The starting design is a nanobody modelled against a PemK/MazF family toxin from Thomasclavelia ramosa, part of a type II toxin-antitoxin system.

Target: MNIKRGEVYYINIENKTNHIQNGHRPYLIVSNNKCNEYSPTLLAVALTTKLKRLEMPTHVEINDLKVKSMALCEQIFTVSRDDICDENYMGTISNKTLHKINIALIESLGIID

Starting nanobody: QVQLQESGGGLVQPGGSLRLSCAASGRTSSRYYVSWFRQAPGKEREFVAVASSSLRSAFYADSVQGRFTVSRDDAKNTVYLQMNSLKPEDTAVYYCAITDLPPGKPPLEYWGQGTQVTVSS

The predicted pose of the binder on its target:
């Protein structure tokens, strides 16, 4: 299975807290493609259809999928390669949208400023 | 509202250097990111570099790391991409982009029209 950065999959991530997105929902793959090719674990951010707080620089509206969504770039998850399957593929975001995701990740992680 | 204009592209031999300019008209907030992208014929646009408005740090694509450097001239409201040790695979149209982060408002994204860089003997 050839998983690439910018792809979106339904993944089930169990979590007990109300403030973190959880359950069987869409996740956007954000780990680099060397990681995606070789690592048993990948990094992903949660997507939601609830478009709230769009003024937050870590929230990115996604219009490239069948349903308008928002990426929550402050909610970064480690996911197992084994939890990703072709049947749950939802699409790939555009390079324009991926650029917005990259800026939101930089903001979330504070790695430039 | 910000408008961006790239310049400084051209034809250069392998191993040569060019400095691209991205002139901004209009005002951003105090926090923004400048990004450079390039697109070779028949290929998708690819990331080249990103830096914050402070230029305290910047990230570069692996293919240009150590050869390209982002800089800024505040007096001219212009951002630069210094390209050294150019290779034929650097041939592309180069675009600058600004992602402005005004307080309490959604990010705003601006793109330039592009400037052609050709590296050949």
């Amino acid at each position: 299975m050839n998983i690439k950065r910018g792809e979106v999959y339904y993944i089930n991530i169990e979590n007990k807290t109300n403030h973190i997105q959880n359950g069987h929902r869409p996740y956007l793959i954000v780990s680099n493609n060397k990681c995606n090719e070789y690592s048993p674990t990948l990094l992903a951010v949660a997507l939601t259809t609830k478009l709230k707080r769009l003024e937050m620089p870590t929230h990115v509206e996604i219009n490239d999928l069948k349903v308008k969504s928002m990426a929550l770039c402050e909610q970064i998850f480690t996911v197992s390669r084994d939890d990703i399957c072709d049947e749950n593929y939802m699409g790939t975001i555009s390079n324009k949208t991926l650029h917005k995701i990259n800026i939101a990740l930089i903001e979330s992680l504070g790695i430039i400023d | 509202q910000v408008q961006l204009q790239e310049s400084g592209g051209g034809l250069v031999q392998p191993g040569g250097s060019l400095r691209l300019s991205c002139a901004a008209s209009g005002r951003t907030s105090s926090r923004y990111y400048v990004s450079w992208f390039r697109q070779a014929p028949g290929k998708e646009r690819e990331f080249v570099a990103v830096a914050s408005s402070s230029l305290r740090s910047a990230f570069y694509a692996d293919s240009v790391q150590g050869r390209f450097t982002v800089s800024r001239d505040d007096a001219k409201n212009t951002v630069y991409l210094q390209m050294n040790s150019l290779k034929p695979e650097d041939t592309a149209v180069y675009y600058c982009a600004i992602t402005d982060l005004p307080p309490g408002k959604p990010p705003l994204e601006y793109w330039g029209q592009g400037t052609q860089v050709t590296v050949s003997s």

Numbering runs sequentially along each chain, not by an antibody scheme. Every structure and outcome here is a model's prediction, untested by experiment.

The nanobody's Tyr33, in CDR1, lies against the target's helical Ile103, Ile106 and Glu107, while its Arg31 forms a salt bridge with that glutamate. CDR2 holds the target's tail, Ile111 to Asp113, and CDR3 reaches the target's Leu54–Pro57 loop and Lys100.

Mutations are always in the nanobody, and each trial is compared with the reference, the best design so far.

## Trial 1: CDR2 and CDR3

Is binding enhanced by Ser52→Lys, Ser57→Thr, Leu101→Phe and Lys105→Thr?

Prediction: No, essentially unaltered. Position 52 trades a hydrogen bond to target Asp113 for a salt bridge with target Glu107, while position 57 loses its hydrogen bond to the backbone of target Ile112. Gains and losses may cancel, and the reference stays.

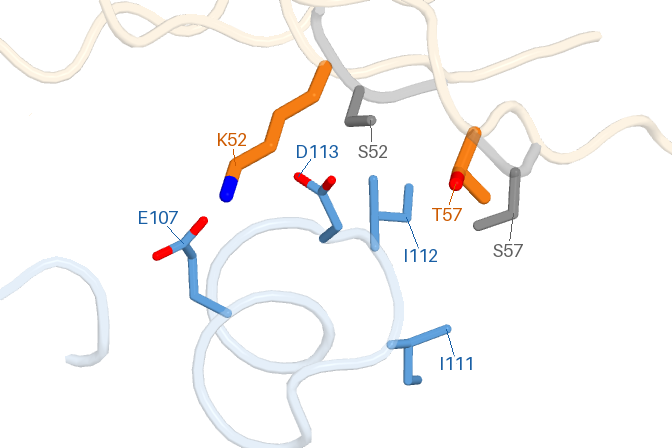
Ser52→Lys and Ser57→Thr near target Glu107 and Ile111–Asp113, with old side chains gray, new ones orange and target residues blue. In every panel, a dashed line is a polar contact in that particular model; a bond that most other predictions lack is treated as absent in the text.

## Trial 2: Positions 56 and 57

Could Arg56→Lys and Ser57→Arg give a tighter hold?

Prediction: No, the hold stays similar. Arg57 moves the hydrogen bond from the backbone of target Ile112 to that of Ile111, apparently an even exchange. Position 56 still only grazes target Asp113. Neither mutation is kept.

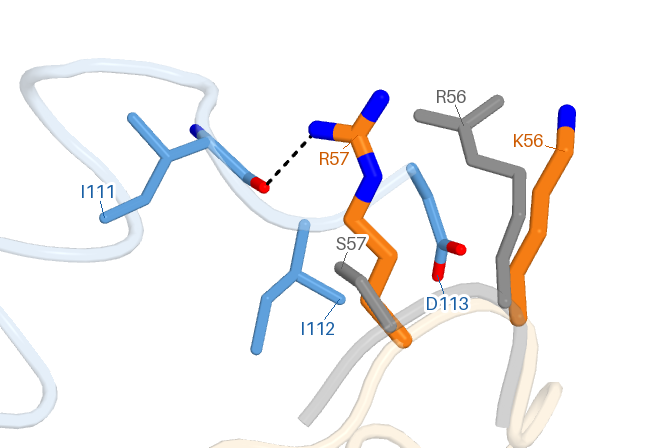
Ser57→Arg and Arg56→Lys beside target Ile111–Asp113.

## Trial 3: Glutamates in CDR3

How do Asp100→Glu and Leu108→Glu change binding?

Prediction: They leave it about as is. Neither position steadily contacts the target, before or after. The nanobody's Ser35 and Glu109 gain hydrogen bonds to target His99, but the reference stands.

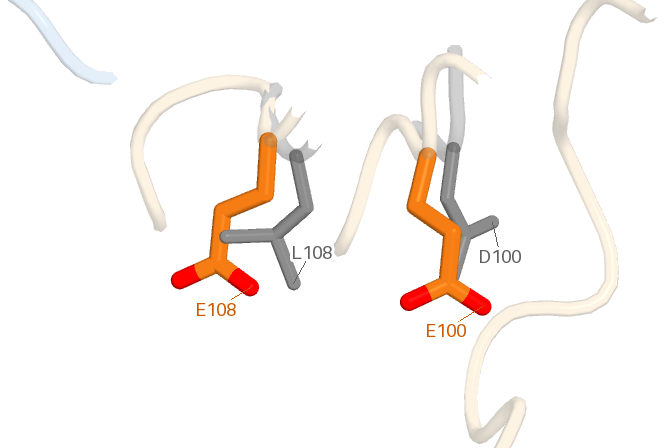
Asp100→Glu and Leu108→Glu, with no target residue close enough to show.

## Trial 4: Positions 35 and 106

How does Ser35→Arg with Pro106→Leu compare with the reference in affinity?

Prediction: It falls far short, with no reliable binding arrangement. Ser35 sits close to target His99 and Ile103, where a long, charged arginine may not fit. Replacing Pro106, which rests on target Leu54 and Glu55, could also contribute.

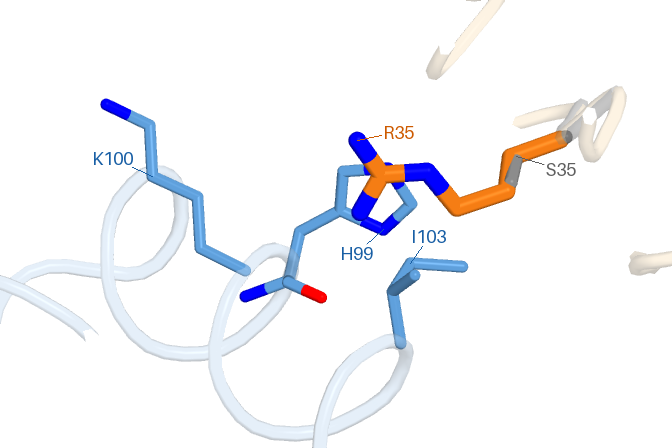
Ser35→Arg overlaid on the earlier complex, near target His99, Lys100 and Ile103.

## Trial 5: Along CDR3

Is binding enhanced by Thr99→Val, Pro106→Gly and Glu109→Asp?

Prediction: Yes, enhanced. Val99 offers target Ile103 a fully nonpolar neighbor, and the shorter Asp109 forms a salt bridge with target Lys100 that glutamate lacked. Gly106 only brushes the target loop, but the nanobody's Pro107 now meets target Pro57, and its Ser35 hydrogen-bonds to target His99. The mutations carry forward together, their separate contributions unknown.

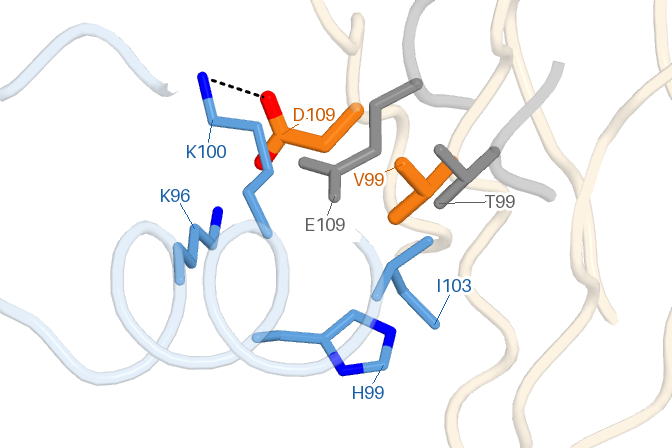
Glu109→Asp and Thr99→Val beside target Lys96, His99, Lys100 and Ile103.

## Trial 6: Across two loops

Could Leu55→Phe, Ser57→Arg, Gly104→Val and Leu108→Gln tighten the hold?

Prediction: Yes, a tighter hold, and this becomes the reference. Arg57 adds a hydrogen bond to the backbone of target Ile111, while the others make little or no contact. Arg57 brought no gain in trial 2, so any benefit may depend on its surroundings.

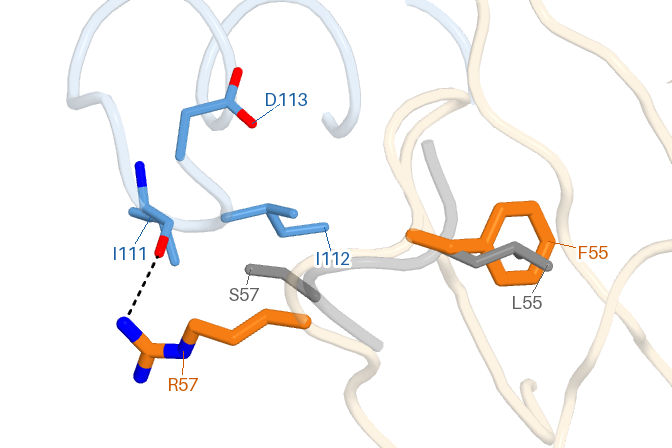
Ser57→Arg and Leu55→Phe near target Ile111–Asp113.

## Trial 7: Aromatic side chains

What do Ser35→Tyr, Phe59→Trp, Val99→Trp and Lys105→His do to binding?

Prediction: They erode it severely, leaving no dependable complex. Ser35 and Val99 already sit against the target helix, and Phe59 against the tail's isoleucines. Larger rings plausibly overcrowd these spots.

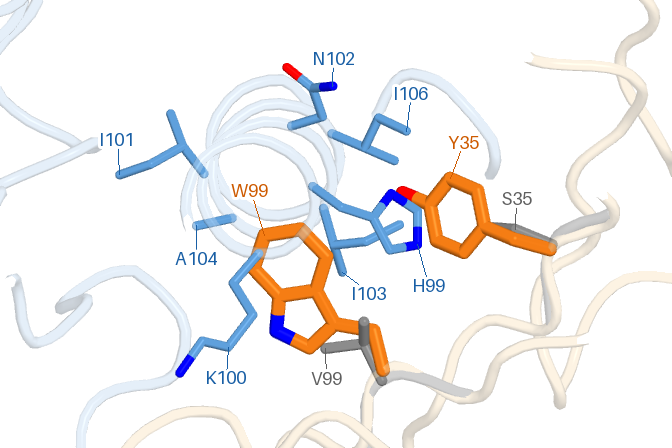
Val99→Trp and Ser35→Tyr overlaid on the earlier complex, near target His99, Lys100, Ile103 and Ile106.

## Trial 8: All three CDRs

How does a variant with Ser35→Arg, Ser54→Ala, Arg56→His and Asp109→Ser compare in affinity?

Prediction: It falls far below the reference and cannot be placed confidently. The mutations remove both the serine bonded to target His99 and the charge paired with target Lys100. Positions 54 and 56, only skimming target Asp113, seem less likely causes.

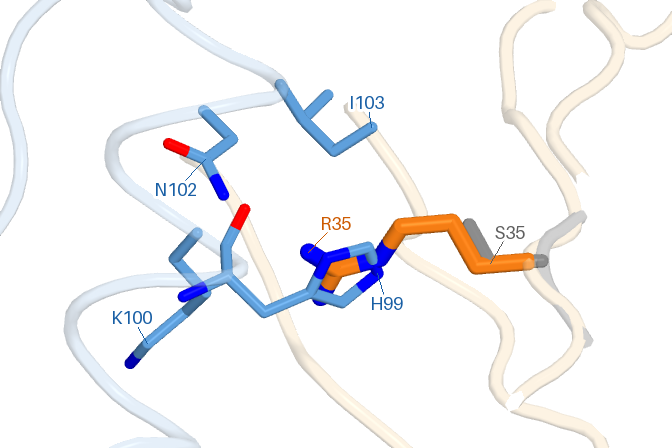
Ser35→Arg overlaid on the earlier complex, near target His99, Lys100, Asn102 and Ile103.

## Trial 9: CDR1 and CDR2

Is binding enhanced by Arg31→Tyr, Ser35→Asn and Arg57→Ser?

Prediction: No, greatly diminished, with no convincing fit. Tyrosine cannot replace Arg31's salt bridge to target Glu107. The other mutations change the partners of target His99 and Ile111, so the cause remains open.

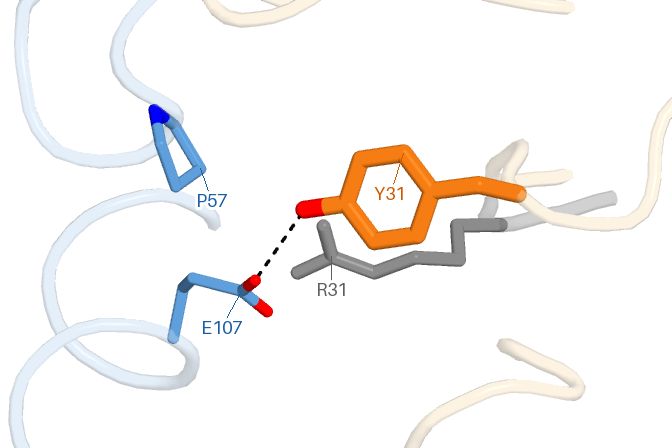
Arg31→Tyr near target Pro57 and Glu107.

## Trial 10: Positions 56 and 102

Could Arg56→Lys and Pro102→Ala tighten the hold?

Prediction: Yes, a tighter hold, and both are kept. Neither new residue steadily touches the target, but the nanobody's Arg31 gains a salt bridge with target Asp113, suggesting an indirect benefit.

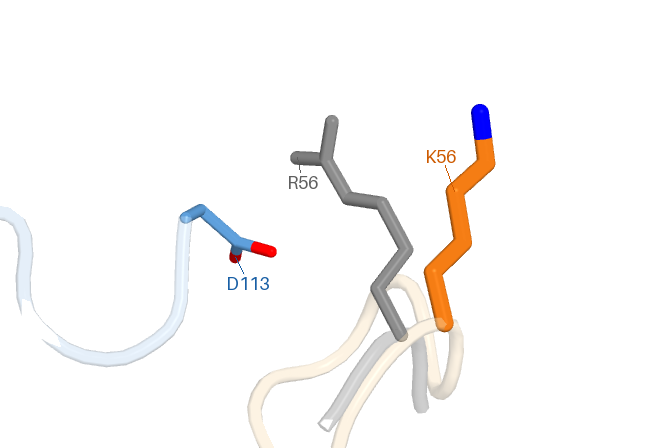
Arg56→Lys near target Asp113.

## Trial 11: Positions 52 and 101

How do Ser52→Ala and Leu101→Phe affect binding?

Prediction: They erode it. Alanine lacks the hydroxyl that bonded to target Asp113, and the nanobody's Arg31 loses its salt bridge there too. Phe101 adds contact with target Ile103, apparently too little to compensate.

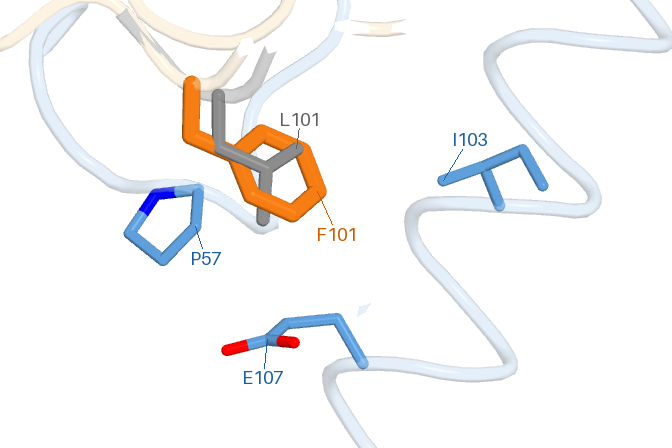
Leu101→Phe among target Pro57, Ile103 and Glu107.

## Trial 12: Positions 106 and 109

How does Gly106→Ile with Asp109→Gln compare in affinity?

Prediction: It falls far short of the reference. Ile106 swaps a backbone hydrogen bond with target Leu54 for side-chain contact. Neutral Gln109 bonds to the backbone of target Lys96 but gives up the salt bridge with target Lys100. The nanobody's Arg31 also releases target Asp113. These polar losses probably outweigh the gains.

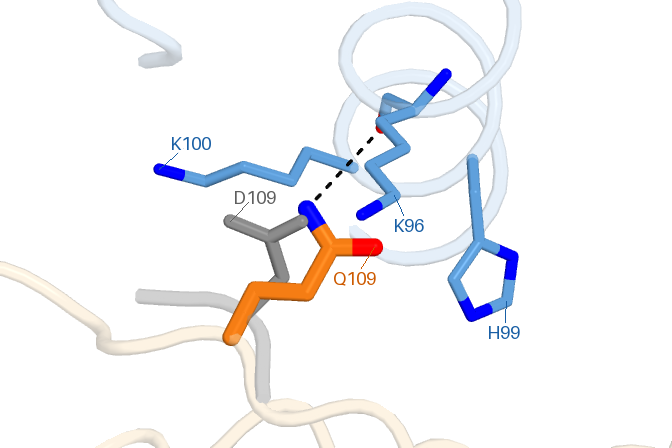
Asp109→Gln beside target Lys96, His99 and Lys100.

## Trial 13: Positions 51 and 107

Is binding enhanced by Ala51→Gly and Pro107→Asp?

Prediction: No, sharply diminished, with no trustworthy docking. Pro107 rests against target Pro57, a nonpolar contact that a charged aspartate would suit poorly. Glycine might also loosen CDR2.

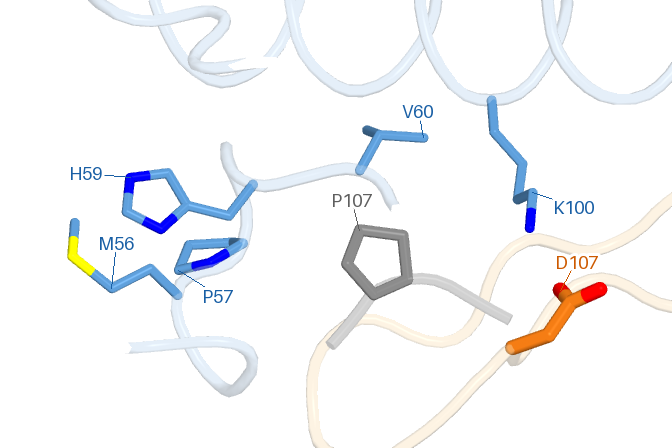
Pro107→Asp overlaid on the earlier complex, near target Met56, Pro57, His59, Val60 and Lys100.

## Trial 14: Earlier residues revisited

Could Arg57→Ser, Val104→Gly and Asp109→Glu tighten the hold?

Prediction: No, a much looser hold. Ser57 loses the hydrogen bond to target Ile111, and Gly104, like valine, hardly reaches target Glu55. Glu109 keeps its charge yet forms no salt bridge with target Lys100, suggesting that length matters too.

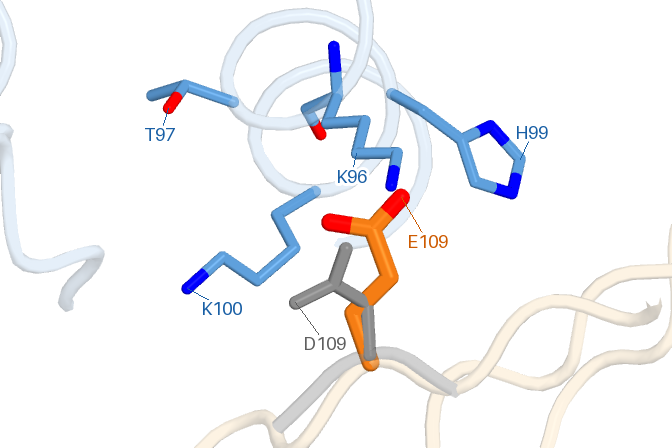
Asp109→Glu beside target Lys96, Thr97, His99 and Lys100.

## Trial 15: Positions 33 and 50

What do Tyr33→Met and Val50→Ile do to binding?

Prediction: They erode it heavily, and no credible complex emerges. Methionine lacks both the ring that spans the target's isoleucines and the hydroxyl that bonds to target Glu107. The larger Ile50 may also crowd target Ile112.

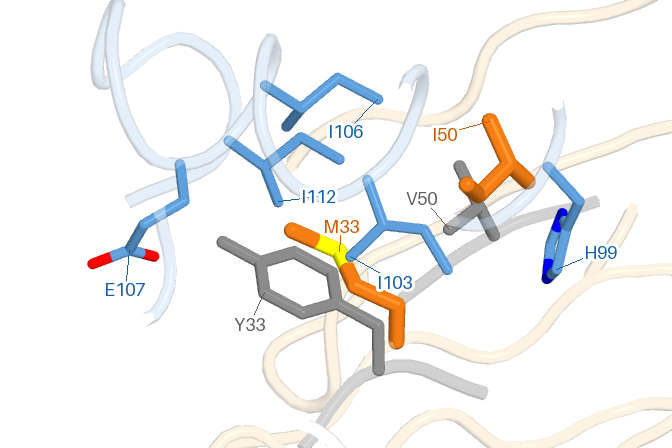
Tyr33→Met and Val50→Ile near target His99, Ile103, Ile106, Glu107 and Ile112.

## Trial 16: Positions 28 and 102

How does Thr28→Leu with Ala102→Ser compare in affinity?

Prediction: It outperforms the reference and replaces it. Leu28 makes no steady contact, Ser102 only grazes target Glu55, and the nanobody's Pro107 now meets target His59. These small shifts do not clearly explain the gain.

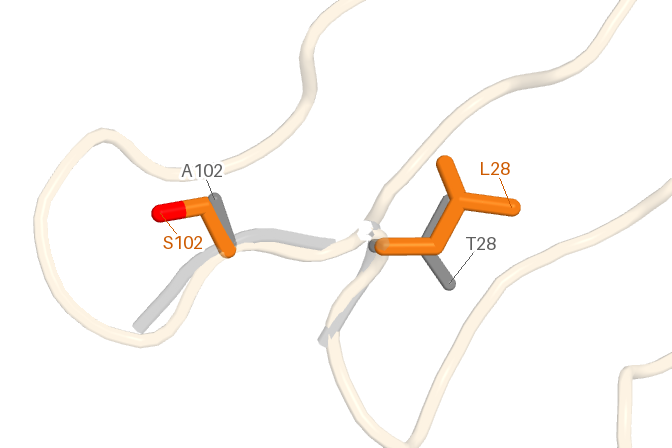
Ala102→Ser and Thr28→Leu, with no target residue close enough to show.

## What the target wants

The best design combines the mutations of trials 5, 6, 10 and 16. It has a confidently modelled interface and is predicted to bind far better than the start.

Final nanobody: QVQLQESGGGLVQPGGSLRLSCAASGRLSSRYYVSWFRQAPGKEREFVAVASSSFKRAFYADSVQGRFTVSRDDAKNTVYLQMNSLKPEDTAVYYCAIVDLSPVKGPQDYWGQGTQVTVSS

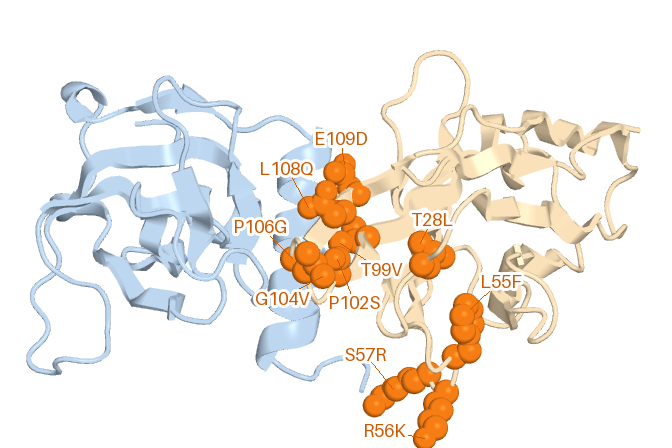
The final complex, with the target pale blue, the nanobody pale orange and mutated side chains as orange spheres.

The predictions favor nonpolar cover for the target's isoleucines, supplied by the nanobody's Tyr33, Val50, Phe59 and Val99. The nanobody's Leu101 and Pro107 similarly cover target Pro57, and its framework Phe37 and Trp111 rest against target His99.

Around that core, they favor well-placed polar partners: Arg31 for target Glu107 and Asp113, hydroxyls at 52 and 54 for target Asp113, a small serine at 35 for target His99, and a short aspartate at 109 for target Lys100. The best designs also carry arginine at 57, beside the target's tail, and glycine at 106, beside its loop.

Predicted binding suffers in variants that enlarge position 35, put a bulky ring at 99 or a charge at 107, or replace Arg31, Tyr33 or Asp109. Each of those changes came with other mutations, so these are patterns to avoid, with no single cause established.